Q: What is the target, and where is the site?

A: It is ParE, a plasmid stabilization protein from Pseudomonadaceae. The site spans its N-terminal strand and neighbouring helices.

Q: Here is the target: MKYRISAEARQDLADILVYSAQHFGSAARKRYQSLLVSSFNLIAAEPYGPVSLPRDELQEGLRSLYLAHAQRGIPSEQRVGQPRHVVFYRIAADDVIEIVRLLHDLMEPKEHLASPQ

And here is the starting 75-residue minibinder: MKKLRFGVAVGGGAMIIWFAESEEEYRLAKEFLRDFARQNGGDPDEVVFEEAESEEEVERIAERVFEEYLRRRRQ

Predicted structure:
């Protein structure tokens, strides 16, 4: 299965990881990065699984996955304490996973998800 | 003028492409993609980082990398 990261999602990833490194140090950033990668792996393994939520009210075909659910694949000593982001994705027509946005769980998604153009 | 810098990581039959528009994004993409390869049974040292003139060229390069990865796994 192939992943495409939208321009907006690439910026979201950069902002998250830069913020983590600046405020919590390199080790914390690496743990958060590993968790983000684990979430992509979970999406690929179970794109419509029980921890994936349909978000068609935001965009047709959109789904979300709370980052905390990806911790189960990580050794406990390497886990992030309180993961706070949600991955928004869809399965595109050619069976590609499109990573649409990564938003903090306190953000209002409809204010940060642009209309498809 | 400016070429597209990108990385491709393959592992476990999965592929990810990341376009990097700044030096900061490039460094982050490199570490992320190596971790992706590692977590998926790939080789982080086989992650490709290249430049291309267009997104179409990026996708052609990425498909070639993916096909070569699959071919090696069949042996």
């Amino acid at each position: 299965m192939k992943y495409r990261i939208s321009a907006e999602a690439r910026q979201d990833l950069a902002d998250i990881l830069v913020y983590s490194a600046q405020h919590f140090g390199s080790a914390a950033r690496k743990r958060y990065q590993s968790l983000l990668v684990s979430s992509f792996n979970l999406i690929a393994a179970e794109p419509y699984g029980p921890v994936s939520l349909p978000r068609d009210e935001l965009q047709e075909g959109l789904r979300s996955l709370y980052l905390a659910h990806a911790q189960r694949g990580i050794p406990s000593e390497q886990r992030v304490g309180q993961p706070r982001h949600v991955v928004f994705y869809r399965i595109a027509a050619d069976d590609v996973i499109e990573i649409v946005r990564l938003l903090h769980d306190l953000m209002e998604p409809k204010e940060h998800l642009a209309s498809p153009q | 003028m400016k070429k597209l810098r990108f990385g491709v990581a393959v592992g476990g039959g999965a592929m990810i492409i990341w376009f990097a528009e700044s030096e900061e994004e490039y460094r982050l993409a490199k570490e992320f993609l190596r971790d992706f390869a590692r977590q998926n049974g790939g080789d982080p040292d086989e992650v490709v980082f290249e430049e291309a003139e267009s997104e179409e060229e990026v996708e052609r390069i990425a498909e070639r990398v993916f096909e070569e990865y699959l071919r090696r796994r069949r042996q």

How are its mutants judged?

A: Each is compared with the incumbent, the best design so far. Every structure and binding effect here is computed, not measured.

Q: Binder G13, in a loop, forms a backbone hydrogen bond with target M1. Is the G13D mutant better, worse or tied?

A: Better, by prediction, so G13D is kept. That bond persists, while binder I17 gains a backbone bond to target Y3 and binder E25 settles against target R10. Aspartate adds no contact itself, so its effect may be indirect.

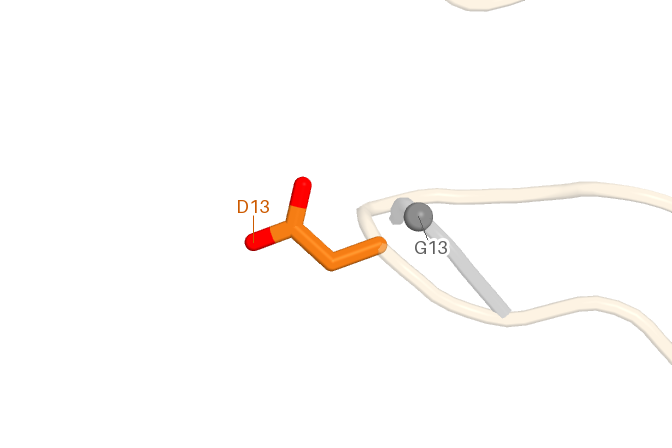
G13D, with the old residue gray and the new orange; target residues, otherwise blue, are too distant to appear. The close-ups each come from a single predicted structure, whose polar contacts are dashed; the text goes by what most predictions agree on, which may be fewer bonds.

Q: The backbone of binder F19, in strand 2, hydrogen-bonds to target R10. Briefly: F19I and binding?

A: Predicted to improve it, and the change carries forward. The bond remains, and binder F66 gains contact with target K2. Beta-branched isoleucine may suit the strand better.

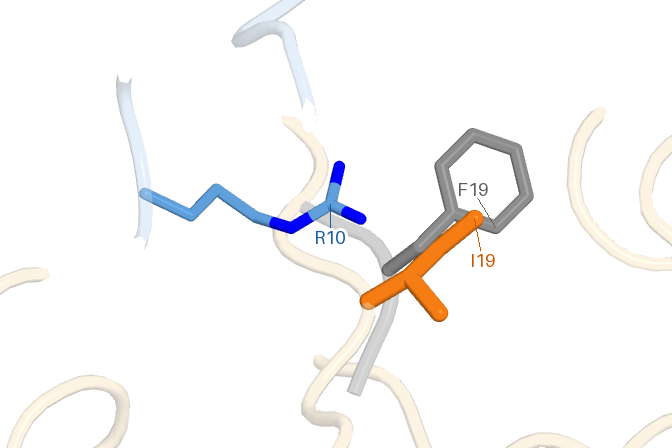
F19I beside target R10.

Q: Binder F36, in helix 1, rests against target Y3 and V37. Would F36W tighten or loosen the grip?

A: Loosen it greatly, in the model. Tryptophan keeps both contacts and hydrogen-bonds to target N41, but binder D35 and Q39 lose bonds to target Q33 and the S34 backbone, respectively. The larger ring probably nudges the helix.

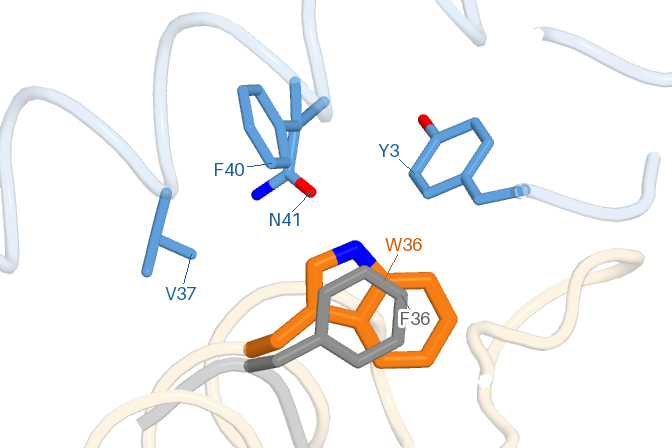
F36W among target Y3, V37, F40 and N41.

Q: Binder E24, early in helix 1, touches target V18. Does E24D sacrifice binding strength?

A: Yes, predicted strength is sacrificed. Aspartate finds no lasting contact, and binder W18 loses target I5. The shorter side chain seems unable to reach across.

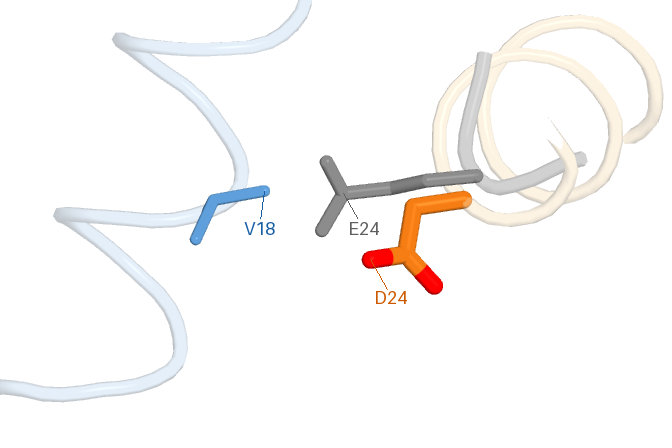
E24D beside target V18.

Q: Binder Q39, in helix 1, hydrogen-bonds to target S34 and N41 and lies against V37. Could you help me understand how Q39T affects recognition?

A: Predicted recognition suffers badly. Threonine keeps only the bond to target N41, although binder A14 and F32 gain contacts with target Y3 and L36, respectively. Bridging both polar partners probably takes glutamine's length.

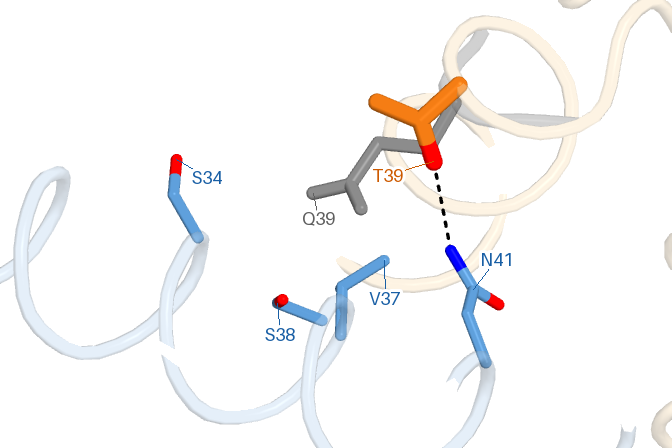
Q39T with target S34, V37, S38 and N41.

Q: In helix 1, binder L28 touches target A14 and L17, while binder E31 forms a salt bridge with target R29 and a backbone bond to Q33. How would you tag L28R with E31H: better, worse or tie?

A: Worse, as modelled. Arginine retains only target A14, and histidine keeps the backbone bond without the salt bridge. A bond to target S34 also passes from binder Q39 to D35. Lost nonpolar packing or lost charge pairing could be responsible; neither change is isolated.

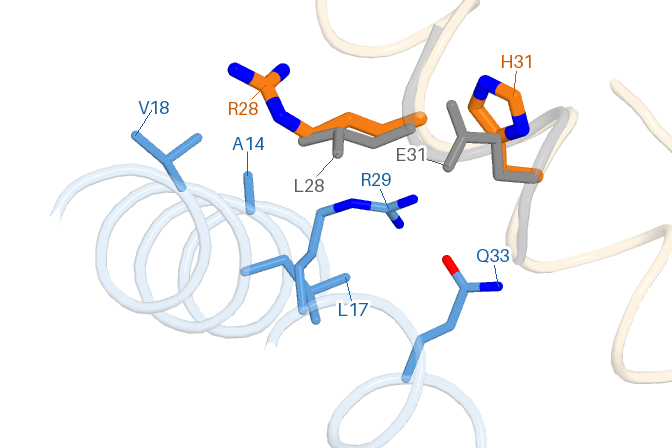
L28R and E31H near target A14, L17, V18, R29 and Q33.

Q: Binder L28 therefore still meets target A14 and L17. Briefly: L28I and binding?

A: It improves predicted binding, making this the incumbent. Isoleucine touches the same residues, so contacts don't explain the gain, though its shape may fit this nonpolar patch better.

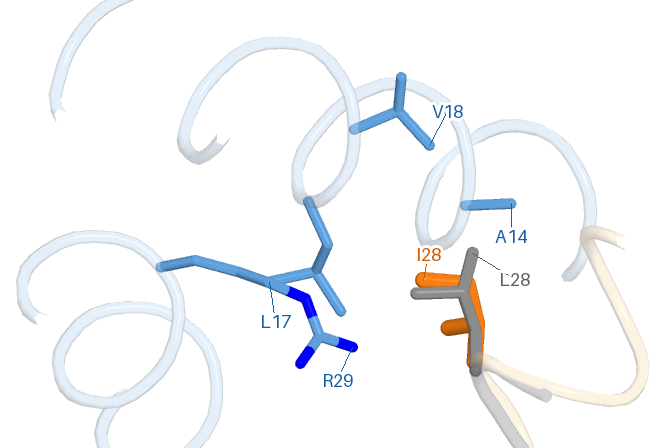
L28I near target A14, L17, V18 and R29.

Q: Binder N40, in helix 1, hydrogen-bonds to target N41. Would N40D tighten or loosen the grip?

A: It is expected to loosen it sharply. Aspartate keeps the bond, but binder Q39 loses its own to target N41. Replacing a neutral amide with a charged group that only accepts hydrogen bonds may upset this network.

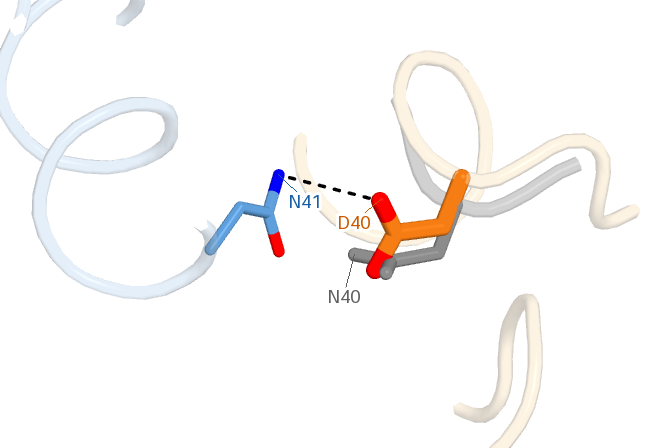
N40D beside target N41.

Q: Binder A14, in strand 2, grazes target M1 and Y3, and binder E59, in helix 2, forms a salt bridge with target R4. Does A14K with E59W sacrifice strength?

A: No, computed strength improves, and both changes stay. Lysine lies against target Y3 and A44, and tryptophan against target K2, R4 and V96. Binder F32 gains target L36, while binder E31 loses its salt bridge. Broader packing plausibly outweighs the lost charge pairs, but neither change alone can take credit.

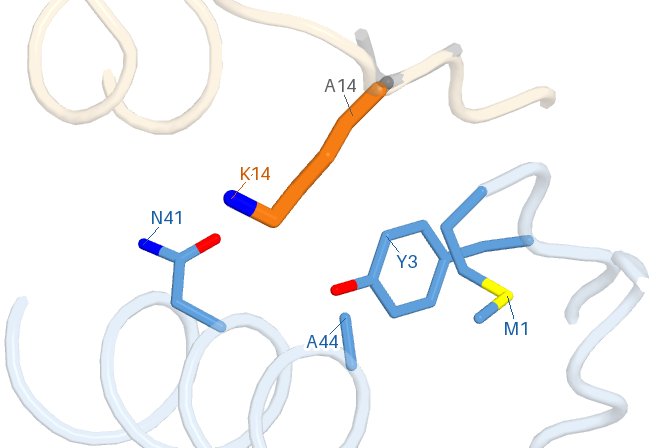
A14K among target M1, Y3, N41 and A44.

Q: Binder F32, in helix 1, nestles among target Q33, L36, V37 and F40. I wonder what F32V does to recognition.

A: Modelled recognition suffers severely. Valine reaches only target Q33, apparently too small to fill the hydrophobic space the ring occupies.

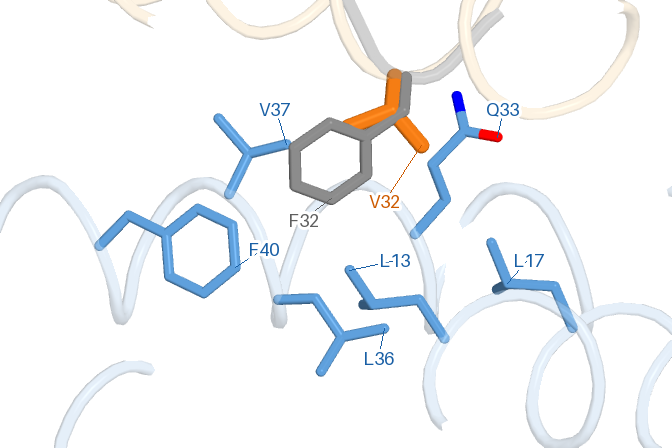
F32V facing target Q33, L36, V37 and F40.

Q: Binder I16, in strand 2, contacts target Y3, I5 and F40. Is I16W better, worse or a tie?

A: Far worse, by prediction. No reliable bound arrangement emerges, so new contacts are unknown. Tryptophan may be too bulky for this spot.

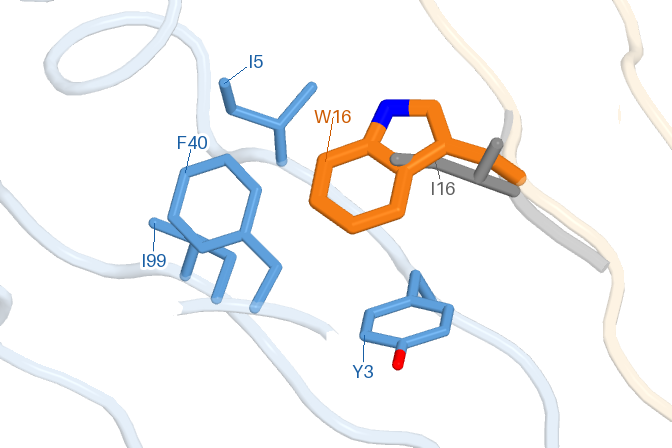
I16W with target Y3, I5, F40 and I99.

Q: Binder F66, in helix 2, leans on target K2. Briefly: F66K and binding?

A: Predicted to impair it. Lysine only brushes target M1 and K2, and binder F32 loses target L36, though binder E31 regains its salt bridge. A ring probably suits the target lysine's carbon chain better than another positive charge does.

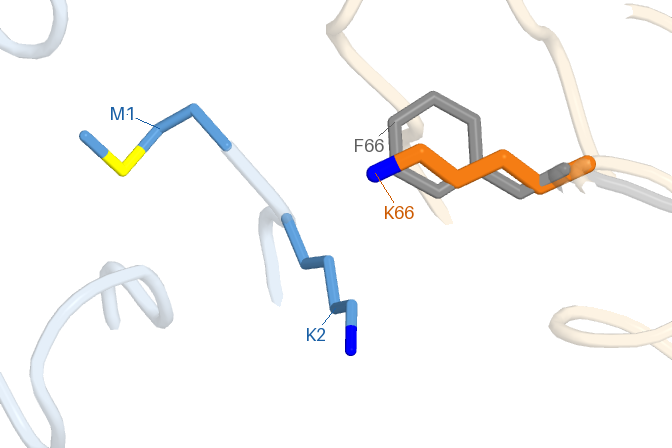
F66K beside target M1 and K2.

Q: Binder K14 lies along target Y3 and A44. Would K14I tighten or loosen the grip?

A: Loosen it greatly, the model suggests. Isoleucine keeps both partners, yet binder I28 loses target L17 and binder F36 loses target Y3. A stiff, branched side chain here may shift how the binder sits.

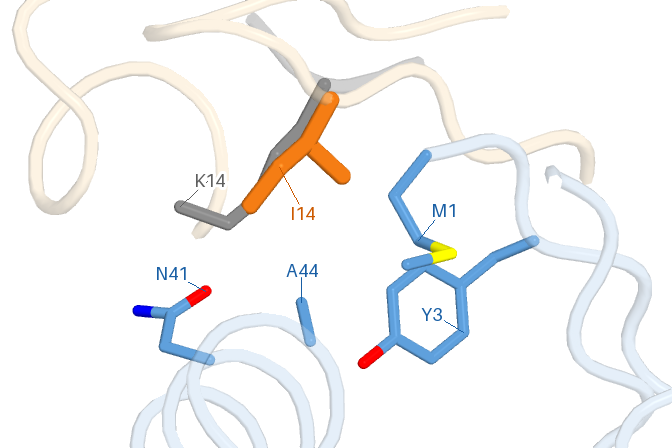
K14I among target M1, Y3, N41 and A44.

Q: Back to binder F32, against target Q33, L36, V37 and F40. Does F32R sacrifice strength?

A: Yes, a great deal of predicted strength, and the binder cannot be placed with confidence. Arginine is large but charged, so together with valine it suggests that this position needs both bulk and hydrophobicity.

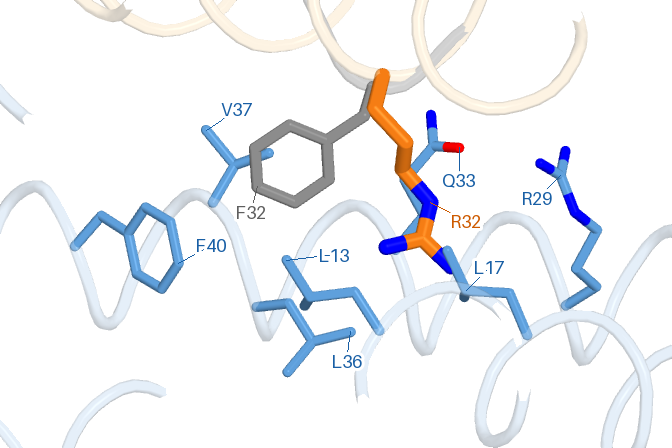
F32R laid onto the incumbent's pose, near target Q33, L36, V37 and F40.

Q: Binder Q39 still spans target S34, V37 and N41. Could you explain the effect of Q39N on recognition?

A: Recognition is predicted to suffer. Asparagine merely skims target S34 and V37; binder D35 gains packing with target Q33, and binder F32 loses target L36. The penalty is milder than threonine's, but an amide one carbon shorter seems insufficient.

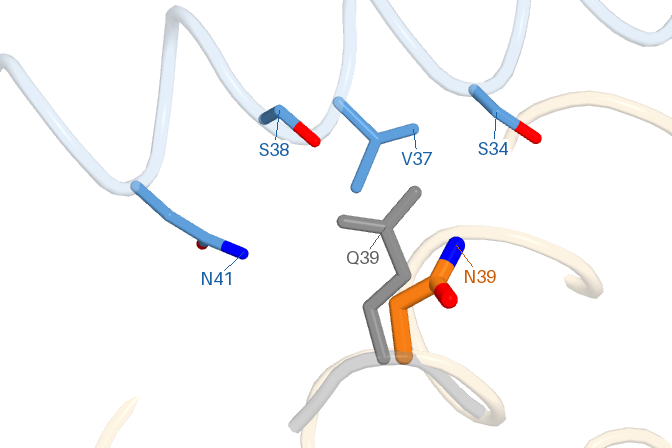
Q39N with target S34, V37, S38 and N41.

Q: Binder M15, in strand 2, pairs its backbone with target M1 and Y3 and touches K2. Tag M15D: better, worse or tie?

A: Far worse in the prediction, although aspartate keeps those contacts and adds a salt bridge to target K2. Binder W59 loses target K2, and binder F32 loses target L36. Aspartate's poor fit to strands and smaller nonpolar surface may outweigh the charge pair.

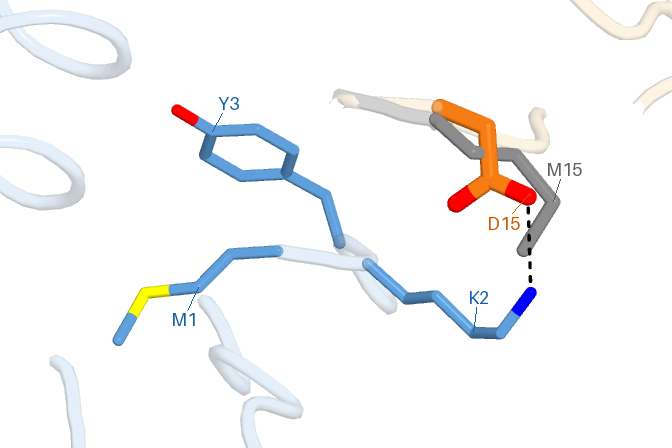
M15D beside target M1, K2 and Y3.

Q: Binder E24 touches target V18 and now sits near the similarly charged target D15. Briefly: E24I and binding?

A: Essentially no predicted effect, so the incumbent stays. Isoleucine scarcely reaches target V18 but removes the charge repulsion, and these may cancel. Aspartate, by contrast, gives up the contact while keeping the charge.

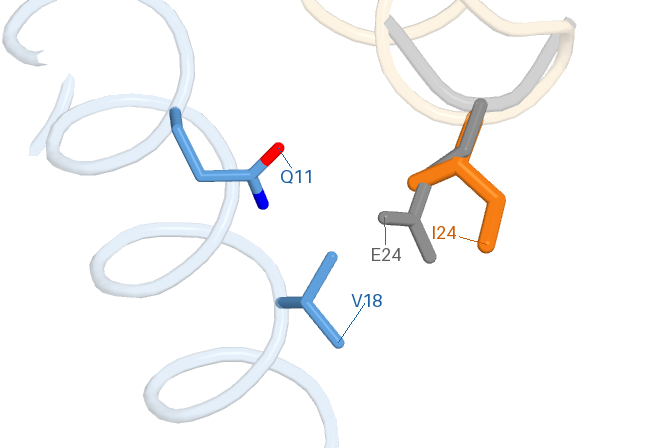
E24I near target Q11 and V18.

Q: Binder I16 meets target Y3, I5 and F40, and binder F32 meets target Q33, L36, V37 and F40. Would I16L with F32V tighten or loosen the grip?

A: Loosen it greatly, as computed. Leucine keeps target Y3 and I5, and valine only Q33, so neither reaches target F40. F32V alone is already very costly, leaving leucine's share unclear.

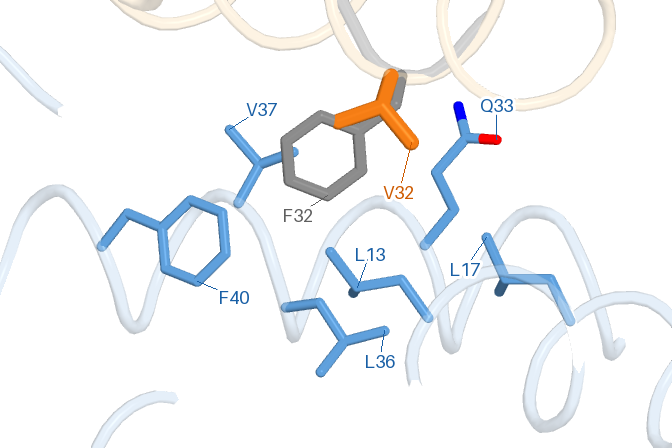
F32V in the double mutant, facing target Q33, L36, V37 and F40.

Q: Binder I17, in strand 2, shares a backbone bond with target Y3, and binder W59 covers target K2, R4 and V96. I wonder how I17V with W59E affects recognition.

A: Predicted recognition looks essentially the same, and the incumbent stands. Valine hardly contacts target Y3 and I5, glutamate has no stable partner, and binder F32 loses target L36. These losses don't explain a tie. It hints that A14K matters more than E59W, though I17V clouds the comparison.

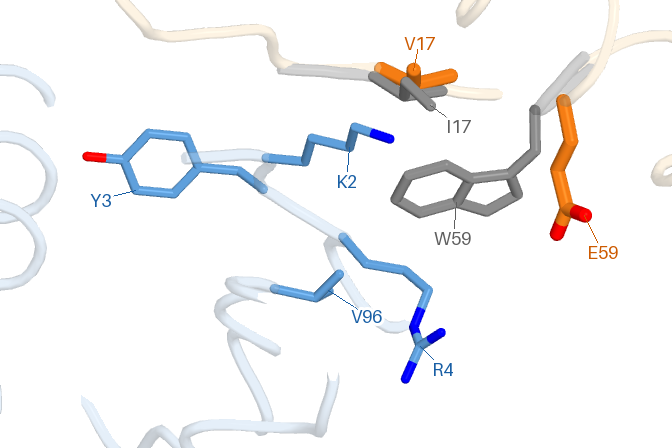
W59E and I17V with target K2, Y3, R4 and V96.

Q: Which design comes out best overall?

A: The one carrying G13D, A14K, F19I, L28I and E59W. It is predicted to bind far better than the start, with a confidently modelled interface. Its sequence is: MKKLRFGVAVGGDKMIIWIAESEEEYRIAKEFLRDFARQNGGDPDEVVFEEAESEEEVWRIAERVFEEYLRRRRQ

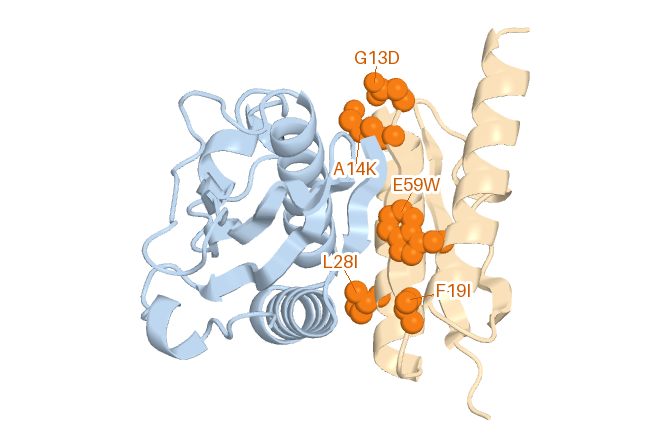
The final complex, with the target pale blue, the binder pale orange and side chains differing from the start as orange spheres.

Q: What does this target want from a binder?

A: The predictions favor a strand that pairs with the backbone of target M1 and Y3, beside a helix that covers the target's hydrophobic face. On the binder, that means closely fitted nonpolar side chains at I16, F32 and F36, isoleucine at 19 and 28, and long, flexible residues at K14 and M15, preceded by aspartate at 13. They also favor neutral amides at binder Q39 and N40 for target N41, and a ring at binder F66 against target K2. Binder positions 17, 24 and 59 look more tolerant, apart from aspartate at 24.

They disfavor tryptophan at binder positions 16 and 36, a small or charged residue at 32, shortening at 39, isoleucine at 14, lysine at 66, and aspartate at 15 or 40, even where it adds a salt bridge or keeps a hydrogen bond.